# Reading a nanobody interface, one change at a time

The surface at stake mixes helix, strand and loop. It offers aromatic rings, a methionine, and a run of small alanines that ends in a glutamate. It belongs to a YCII-related domain-containing protein from Mycobacterium, and the binder covering it is a nanobody. Both the structures and the verdicts on binding here are computed, not measured in a laboratory.

Target sequence: MAEFVFAYRMPENYQMGETDVREAWQAWFAGMGEDLLDMGKPAAAAETVGRCGNATWLGGFSIIRANSAEKALEIARRCPGLASGGGVEVATLLDLR

Starting nanobody: EVQLVESGGGLVQAGGSLRLSCAASGSVFSDDVMGWYRQAPGKQRVVVASISYAGFTLYSNSVKGRFTISRDNAKNTVYLQMNSLKPEDTAVYYCWLRRGWFESYWGQGTQVTVSS

This is the structural model for those sequences.
């Protein structure tokens, strides 16, 4: 099992708090079960420094486990943020041995 | 639940100042973030500034040094002092509160118009 960060990217006009959007996110998190190692934290709209792009803003993160990068991407493709015009950055977390 | 009521918008000449206020009614928690977004005609709504309950602030680059966000936790009120206003600052300004993962609350907006 490998660990991955999901970094949620939101469009500038995203309006969080709509009931059906909230329920879709809650169901998506629940569907991961024990593979959701850390639900993480949401983030407020924020500024960027350096080369971060400007089409989206960082809306939060989670840490998940999966057997492969392909499985992690499969989970990410079902993220409700995609339907809202956002995205998920998926990266392998490295051990600090 | 939270309701947000903005005030203080208006018409001002370039180089002038305005102070916006937003009072939150209902339960405001110590991990809530409050702030301001603005939407110019025909444009997307974009962030202006945010402030945590503890008083840490973030600003968009377009307003740094000109705008100051502040917060009175006893009154659950956030303020935006807007100095050195430019015609580009003309927009509807929305008060905003972010709670947890997916809760956001928005005011109805207050118009700010900066004439050249």
């Amino acid at each position: 099992m490998a660990e991955f960060v999901f970094a949620y990217r939101m469009p500038e006009n995203y309006q969080m708090g709509e009931t059906d959007v909230r329920e879709a996110w809650q169901a998506w998190f629940a569907g991961m079960g024990e593979d959701l190692l850390d639900m993480g934290k949401p983030a407020a709209a924020a500024e960027t420094v350096g080369r971060c792009g400007n089409a989206t803003w960082l809306g939060g993160f989670s840490i998940i486990r999966a057997n492969s990068a392909e499985k992690a991407l499969e989970i990410a493709r079902r993220c409700p943020g995609l339907a809202s015009g956002g995205g998920v950055e998926v990266a392998t977390l490295l051990d600090l041995r | 639940e939270v309701q947000l009521v903005e005030s203080g918008g208006g018409l001002v000449q370039a180089g002038g100042s305005l102070r916006l206020s937003c009072a939150a009614s209902g339960s405001v928690f110590s991990d809530d973030v409050m702030g301001w977004y603005r939407q110019a005609p025909g444009k997307q709504r974009v962030v202006v500034a945010s402030i945590s309950y503890a008083g840490f602030t973030l600003y968009s680059n377009s307003v740094k040094g000109r705008f100051t966000i502040s917060r009175d936790n006893a009154k659950n009120t956030v303020y935006l002092q807007m100095n050195s206003l430019k015609p580009e600052d003309t927009a509807v300004y929305y008060c905003w509160l972010r709670r947890g993962w997916f809760e956001s609350y928005w005011g109805q907006g207050t118009q700010v118009t900066v004439s050249s």

Residues are numbered sequentially along each chain. In the starting model, the binder's third loop (CDR3) does most of the work. Its Trp101 sits among the target's Tyr8, Phe29, Met39, Gly40, Lys41 and Pro42, while Phe102 lies against Arg22, Trp25 and Phe29. Binder residues Val33 and Trp96 meet the target's Ala44. Each mutant below is compared with the running best, which at the outset is this starting design.

## F102H

This change swaps the binder's Phe102, in CDR3, for histidine. The phenylalanine packs against the target's Arg22, Trp25 and Phe29. Target engagement is predicted to be reduced relative to the running best, so Phe102 stays. The model gives no reliable placement for the mutant, so its new contacts can't be read. Histidine's smaller, more polar ring may suit this largely aromatic spot less well.

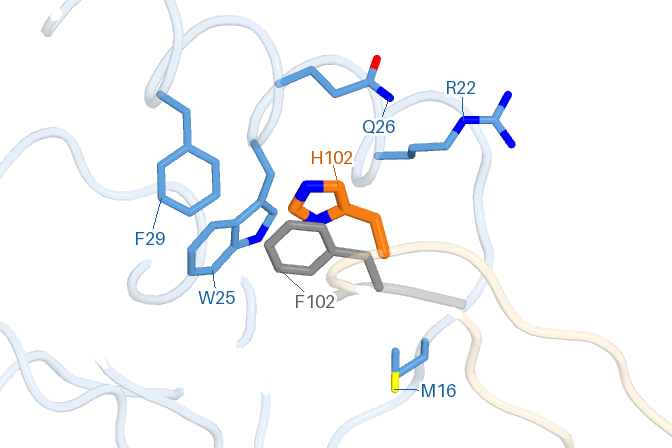
F102H in close-up, with the old side chain in gray, the new one in orange and target residues Arg22, Trp25 and Phe29 among those in blue. Throughout, dashed lines are the polar contacts of just the one model drawn; the description keeps to bonds found in a majority of the models.

## R98V

Arg98, also in CDR3, becomes valine. The arginine rests on the target's Met16, and its side chain hydrogen-bonds to the backbone of Ala43. The variant is computed to be affinity-lowering, and the running best is unchanged. Again there is no dependable pose to inspect. One likely factor is that valine's short, nonpolar side chain cannot make the hydrogen bond.

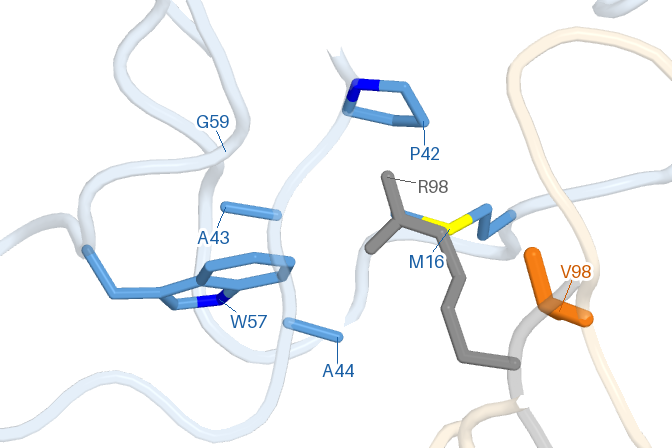
R98V in close-up, with target residues Met16, Ala43 and Ala44 among those drawn.

## W101I

Here the CDR3 residue Trp101 becomes isoleucine. The tryptophan touches Tyr8, Phe29, Met39, Gly40, Lys41 and Pro42 of the target, the widest set of contacts of any binder residue. Next to the running best, the W101I variant is expected to bind the target worse, and it is set aside. The mutant's pose is too uncertain to interpret, but isoleucine is much smaller and has no aromatic ring, so it probably cannot cover the same ground.

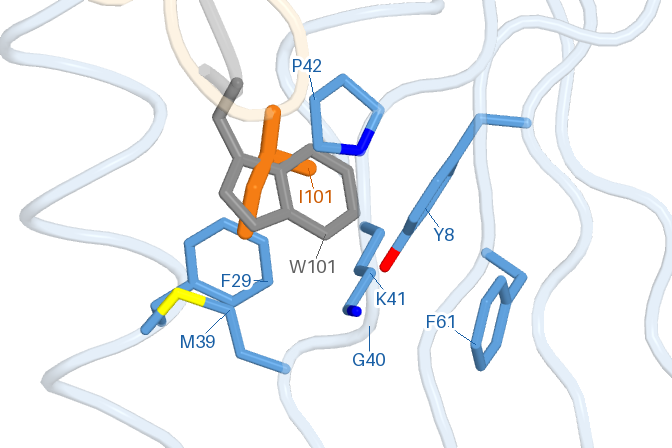
W101I in close-up, with target residues Tyr8, Phe29, Met39 and Pro42 among those drawn.

## S104M

Ser104, near the end of CDR3, becomes methionine. The serine packs on the target's Met16. The predicted effect on target engagement is comparable to the running best, which is kept as it was. The whole pose shifts: residue 104 now meets Met16 backbone to backbone, Trp101 adds Phe61, and Phe102 adds Met39, while Val33 loses Ala44 and Arg98 loses Met16. These gains and losses may roughly cancel.

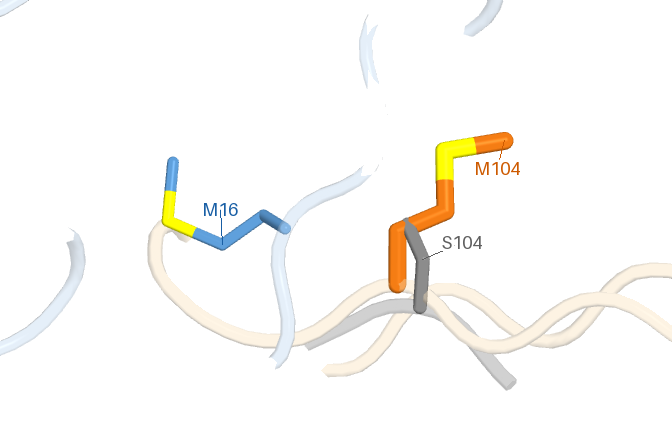
S104M in close-up, with target residue Met16 drawn.

## G100F

Gly100 precedes the key tryptophan in CDR3 and only grazes the target's Pro42. This change makes it phenylalanine. The variant is modelled as affinity-lowering, so the glycine remains. No trustworthy pose comes with it, so the contacts don't explain the result. Glycine is the most flexible residue, and the loop may depend on that.

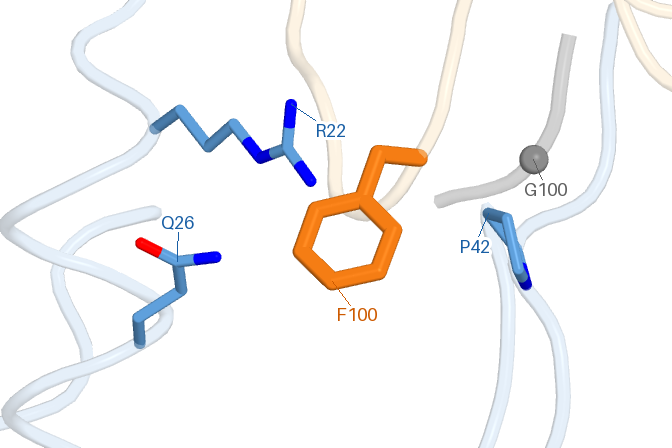
G100F in close-up, with target residues Arg22, Gln26 and Pro42 drawn.

## L58R

Leu58 lies in the second loop, CDR2, and barely reaches the target's Ala46. It becomes arginine. Next to the running best, the L58R variant is predicted to bind the target better, and it becomes the new running best. Arg58 packs on Ala45 and Trp57, and the neighboring binder residues Val46 and Val47 pick up contacts with Asn13. The longer side chain probably helps by reaching target surface that leucine left uncovered.

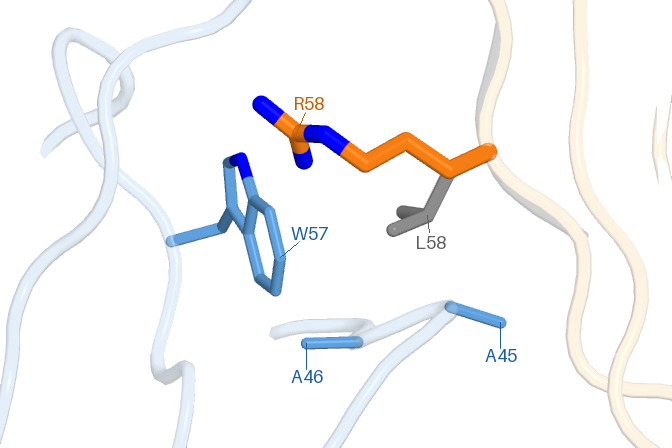
L58R in close-up, the old binder laid onto the new pose, with target residues Ala45, Ala46 and Trp57 drawn.

## G100Y

With Arg58 in place, Gly100 is changed again, this time to tyrosine. The glycine still makes only slight contact with Pro42. Target engagement is predicted to be reduced relative to the running best, and the change is dropped. Tyr100 touches Pro42 no more than glycine did. Trp101 gains a hydrogen bond to the backbone of Gly40, but Val47 no longer packs on Asn13. A loss of loop flexibility would again fit.

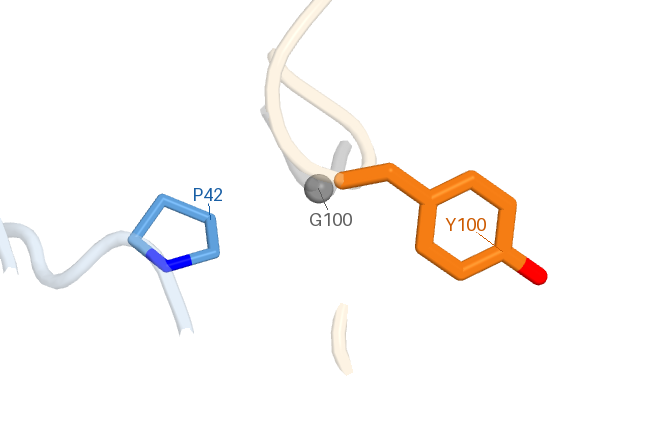
G100Y in close-up, with target residue Pro42 drawn.

## T57K and G100F

This mutant carries two changes: Thr57 in CDR2 becomes lysine, and Gly100 becomes phenylalanine. Thr57 lightly touches the target's Ala45, Ala46 and Glu47; Gly100 grazes Pro42. The double variant is computed to be strongly affinity-lowering, and neither change is kept. The pose is not reliable. G100F was already unfavorable by itself in the starting design, so the lysine's own share, even beside an oppositely charged glutamate, stays unknown.

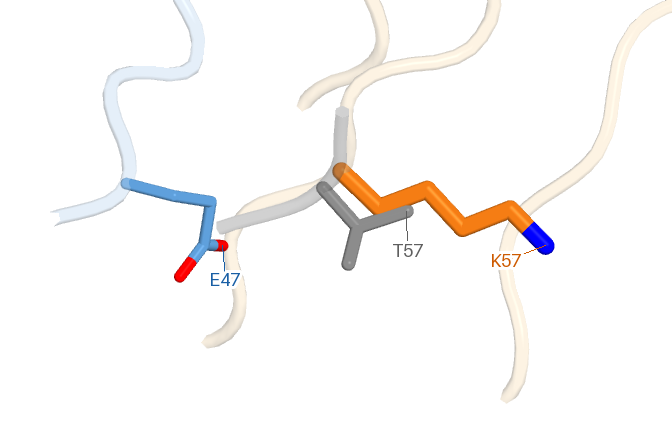
T57K in close-up, with target residue Glu47 drawn.

## I51L and F102D

Two changes come together: Ile51 in CDR2, which just brushes the target's Ala45, becomes leucine, and Phe102 becomes aspartate. In the running best, Phe102 packs on Arg22, Trp25, Gln26 and Phe29. Next to that design, the double variant is expected to bind the target about equally well, and the running best stands. Leu51 touches Ala45 as lightly as before. Asp102 keeps Arg22 and hydrogen-bonds to Gln26. Its negative charge beside the arginine may offset the lost aromatic packing, though the pair was not tested separately.

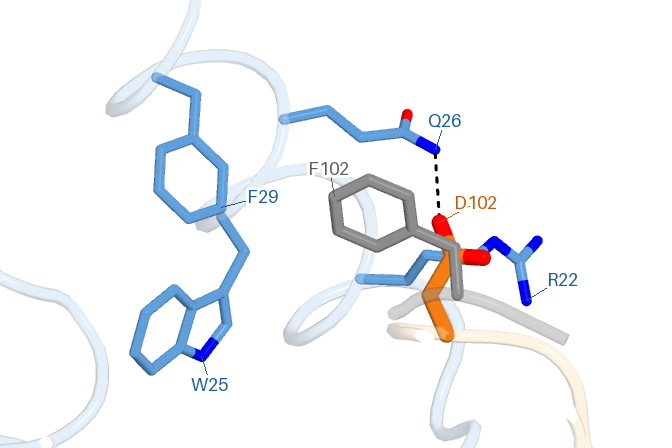
F102D in close-up, with target residues Arg22, Trp25, Gln26 and Phe29 drawn.

## F102T

Phe102 is now changed to threonine, from the same contacts with Arg22, Trp25, Gln26 and Phe29. Target engagement is predicted to be reduced relative to the running best, so phenylalanine stays. Thr102 retains only Arg22. It is small and uncharged, so it probably offers neither the ring's packing nor aspartate's attraction to arginine.

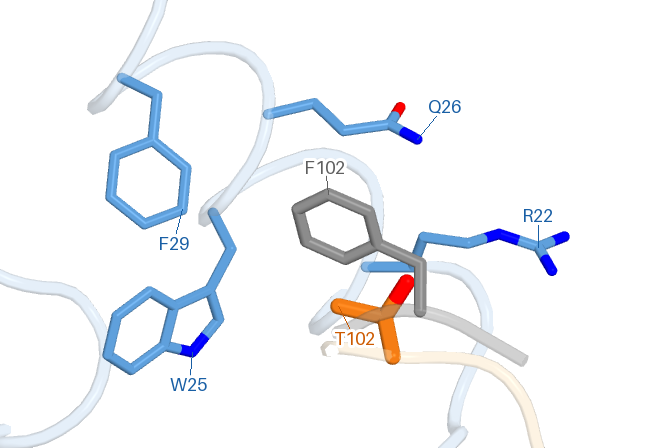
F102T in close-up, with target residues Arg22, Trp25, Gln26 and Phe29 drawn.

## S50T and T57N

Two CDR2 positions change at once: Ser50, which barely contacts the target's Ala45, becomes threonine, and Thr57, loosely placed by Ala45, Ala46 and Glu47, becomes asparagine. The double variant is modelled as affinity-enhancing, and both changes enter the running best. Thr50 still only skims Ala45, while Asn57 forms a backbone hydrogen bond to Glu47. That bond may contribute, but nothing here separates the two changes.

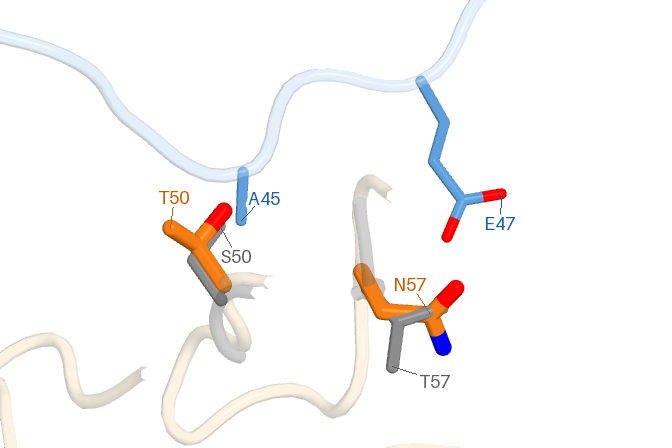
S50T and T57N in close-up, with target residues Ala45 and Glu47 drawn.

## G100S

Gly100, still just grazing Pro42, becomes serine, a far smaller addition than an aromatic ring. Next to the running best, the G100S variant is predicted to bind the target worse, and glycine is retained. Ser100 makes the same slight contact. Elsewhere, Tyr37 gains Gln15 and Trp101 gains a hydrogen bond to the backbone of Gly40, but Arg58 and Asn61 lose hydrogen bonds to Ala46 and Glu12. Since even a small side chain does harm, bulk alone seems an incomplete explanation; lost flexibility fits better.

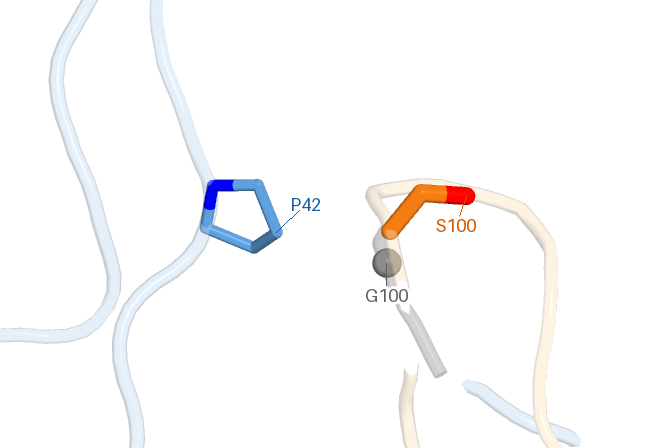
G100S in close-up, with target residue Pro42 drawn.

## F56I

Phe56, in CDR2, packs on the target's Ala45 and Glu47. It becomes isoleucine. Target engagement is predicted to be improved relative to the running best, and the change is carried forward. Ile56 packs on Ala46 and Glu47. Around it, Tyr37 reaches Gln15, Thr50 now hydrogen-bonds to the backbone of Ala44, and Arg58 trades its contacts with Ala45 and the Ala46 backbone for a hydrogen bond to the backbone of Glu12. The smaller side chain may give its neighbors room to settle.

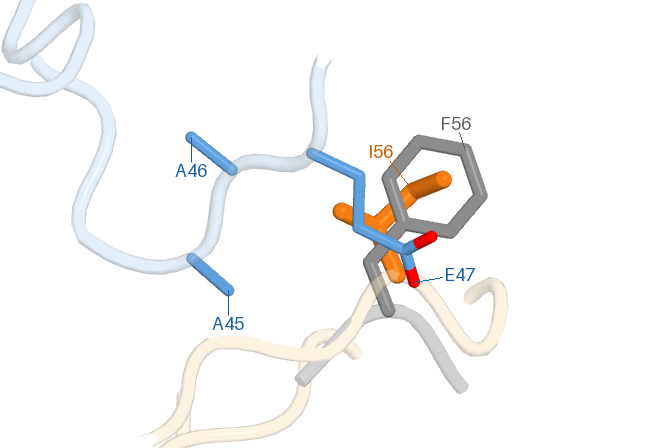
F56I in close-up, with target residues Ala45, Ala46 and Glu47 drawn.

## T50N

Thr50, whose side chain now hydrogen-bonds to the backbone of Ala44, becomes asparagine. The variant is computed to be strongly affinity-lowering, and threonine stays. Asn50 packs on Ala45 instead. Tyr37, Arg98 and Ser104 gain hydrogen bonds to the target's backbone, yet Asn57, Arg58 and Asn61 lose theirs to Glu47 and Glu12. Asparagine is polar too, so polarity alone does not secure the threonine's role; its size and shape may matter.

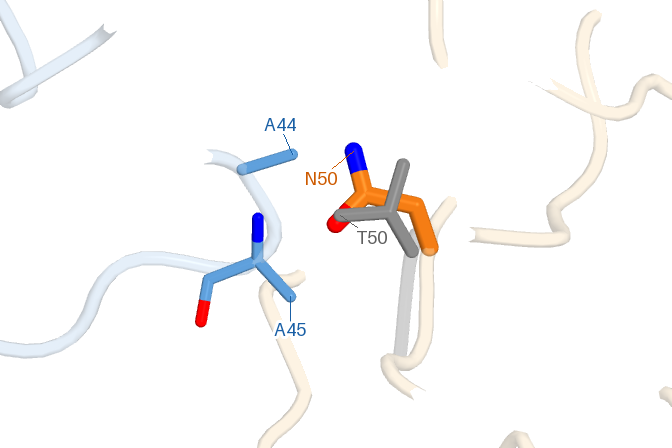
T50N in close-up, with target residues Ala44 and Ala45 drawn.

## R58N and G100S

Two changes are paired: Arg58, which packs on Trp57 and hydrogen-bonds to the backbone of Glu12, becomes asparagine, and Gly100, beside Pro42, becomes serine. Next to the running best, the double variant is expected to bind the target far worse, and both changes are rejected. Asn58 packs on Ala45, Ala46 and Trp57 and bonds to the backbone of Ala46, but Thr50 loses its bond to Ala44 and Tyr37 loses Gln15. G100S was unfavorable alone in an earlier background, so losing the arginine may add to the damage, without being proven to.

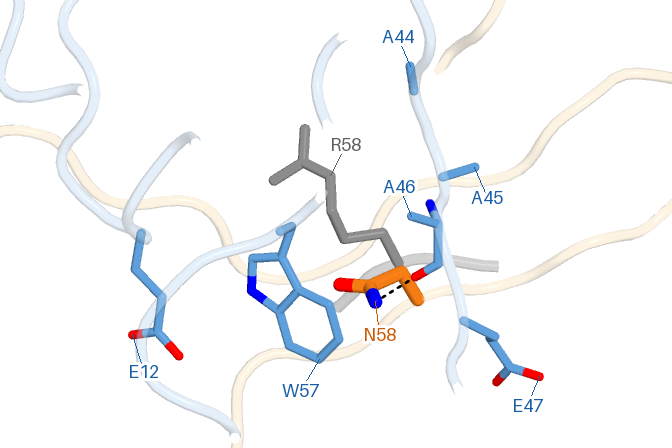
R58N in close-up, with target residues Glu12, Ala45, Ala46 and Trp57 among those drawn.

## T50I

Thr50, with its hydrogen bond to the backbone of Ala44, becomes isoleucine. Target engagement is predicted to be greatly reduced relative to the running best, which is left as it was. Ile50 packs on Ala45, while Ile56 loses Ala46, and Asn57 and Asn61 lose their backbone hydrogen bonds. Isoleucine's side chain cannot hydrogen-bond at all, which probably contributes.

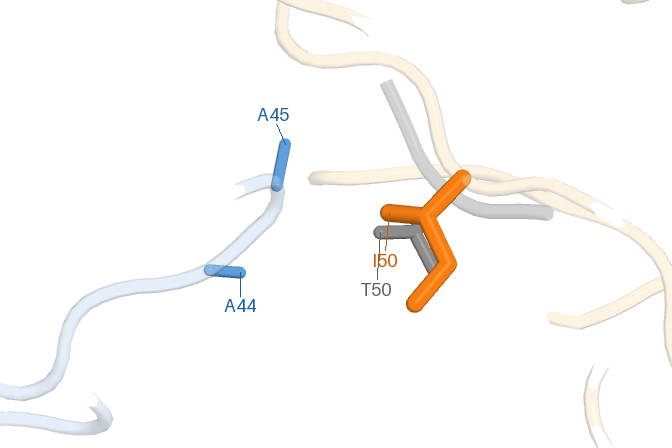
T50I in close-up, with target residues Ala44 and Ala45 drawn.

## The best design

The overall best is the F56I mutant, which also carries L58R, S50T and T57N. It is predicted to bind far better than the starting nanobody, and its modelled interface is confident.

Final nanobody: EVQLVESGGGLVQAGGSLRLSCAASGSVFSDDVMGWYRQAPGKQRVVVATISYAGINRYSNSVKGRFTISRDNAKNTVYLQMNSLKPEDTAVYYCWLRRGWFESYWGQGTQVTVSS

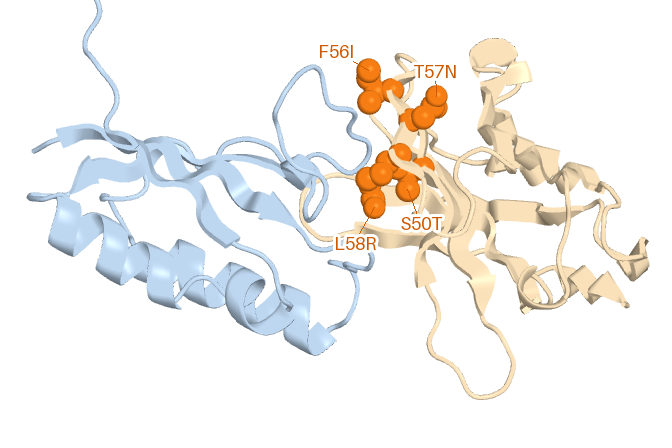
The whole final complex, with the target in pale blue, the binder in pale orange and the side chains that differ from the start as orange spheres.

## What this target wants from a binder

The predictions favor an aromatic anchor in CDR3. Trp101 covers the surface from Tyr8 to Pro42, and isoleucine does not replace it. Beside it, position 102 favors phenylalanine over histidine or threonine; aspartate held even, but only alongside I51L. Arg98 is worth keeping over valine, and position 104 accepts serine or methionine about equally.

Gly100 is best left alone: phenylalanine, tyrosine and serine were each unfavorable there, although the residue hardly touches the target.

CDR2 is where the predicted gains arise. Position 58 favors a long, positively charged arginine over leucine, and probably over asparagine, which was tried only with G100S. Position 56 favors isoleucine over phenylalanine. At position 50, threonine, able to hydrogen-bond to the backbone of Ala44, is strongly favored over asparagine and isoleucine. Its advantage over serine is less certain, because it arrived together with Asn57, whose own value is equally unresolved.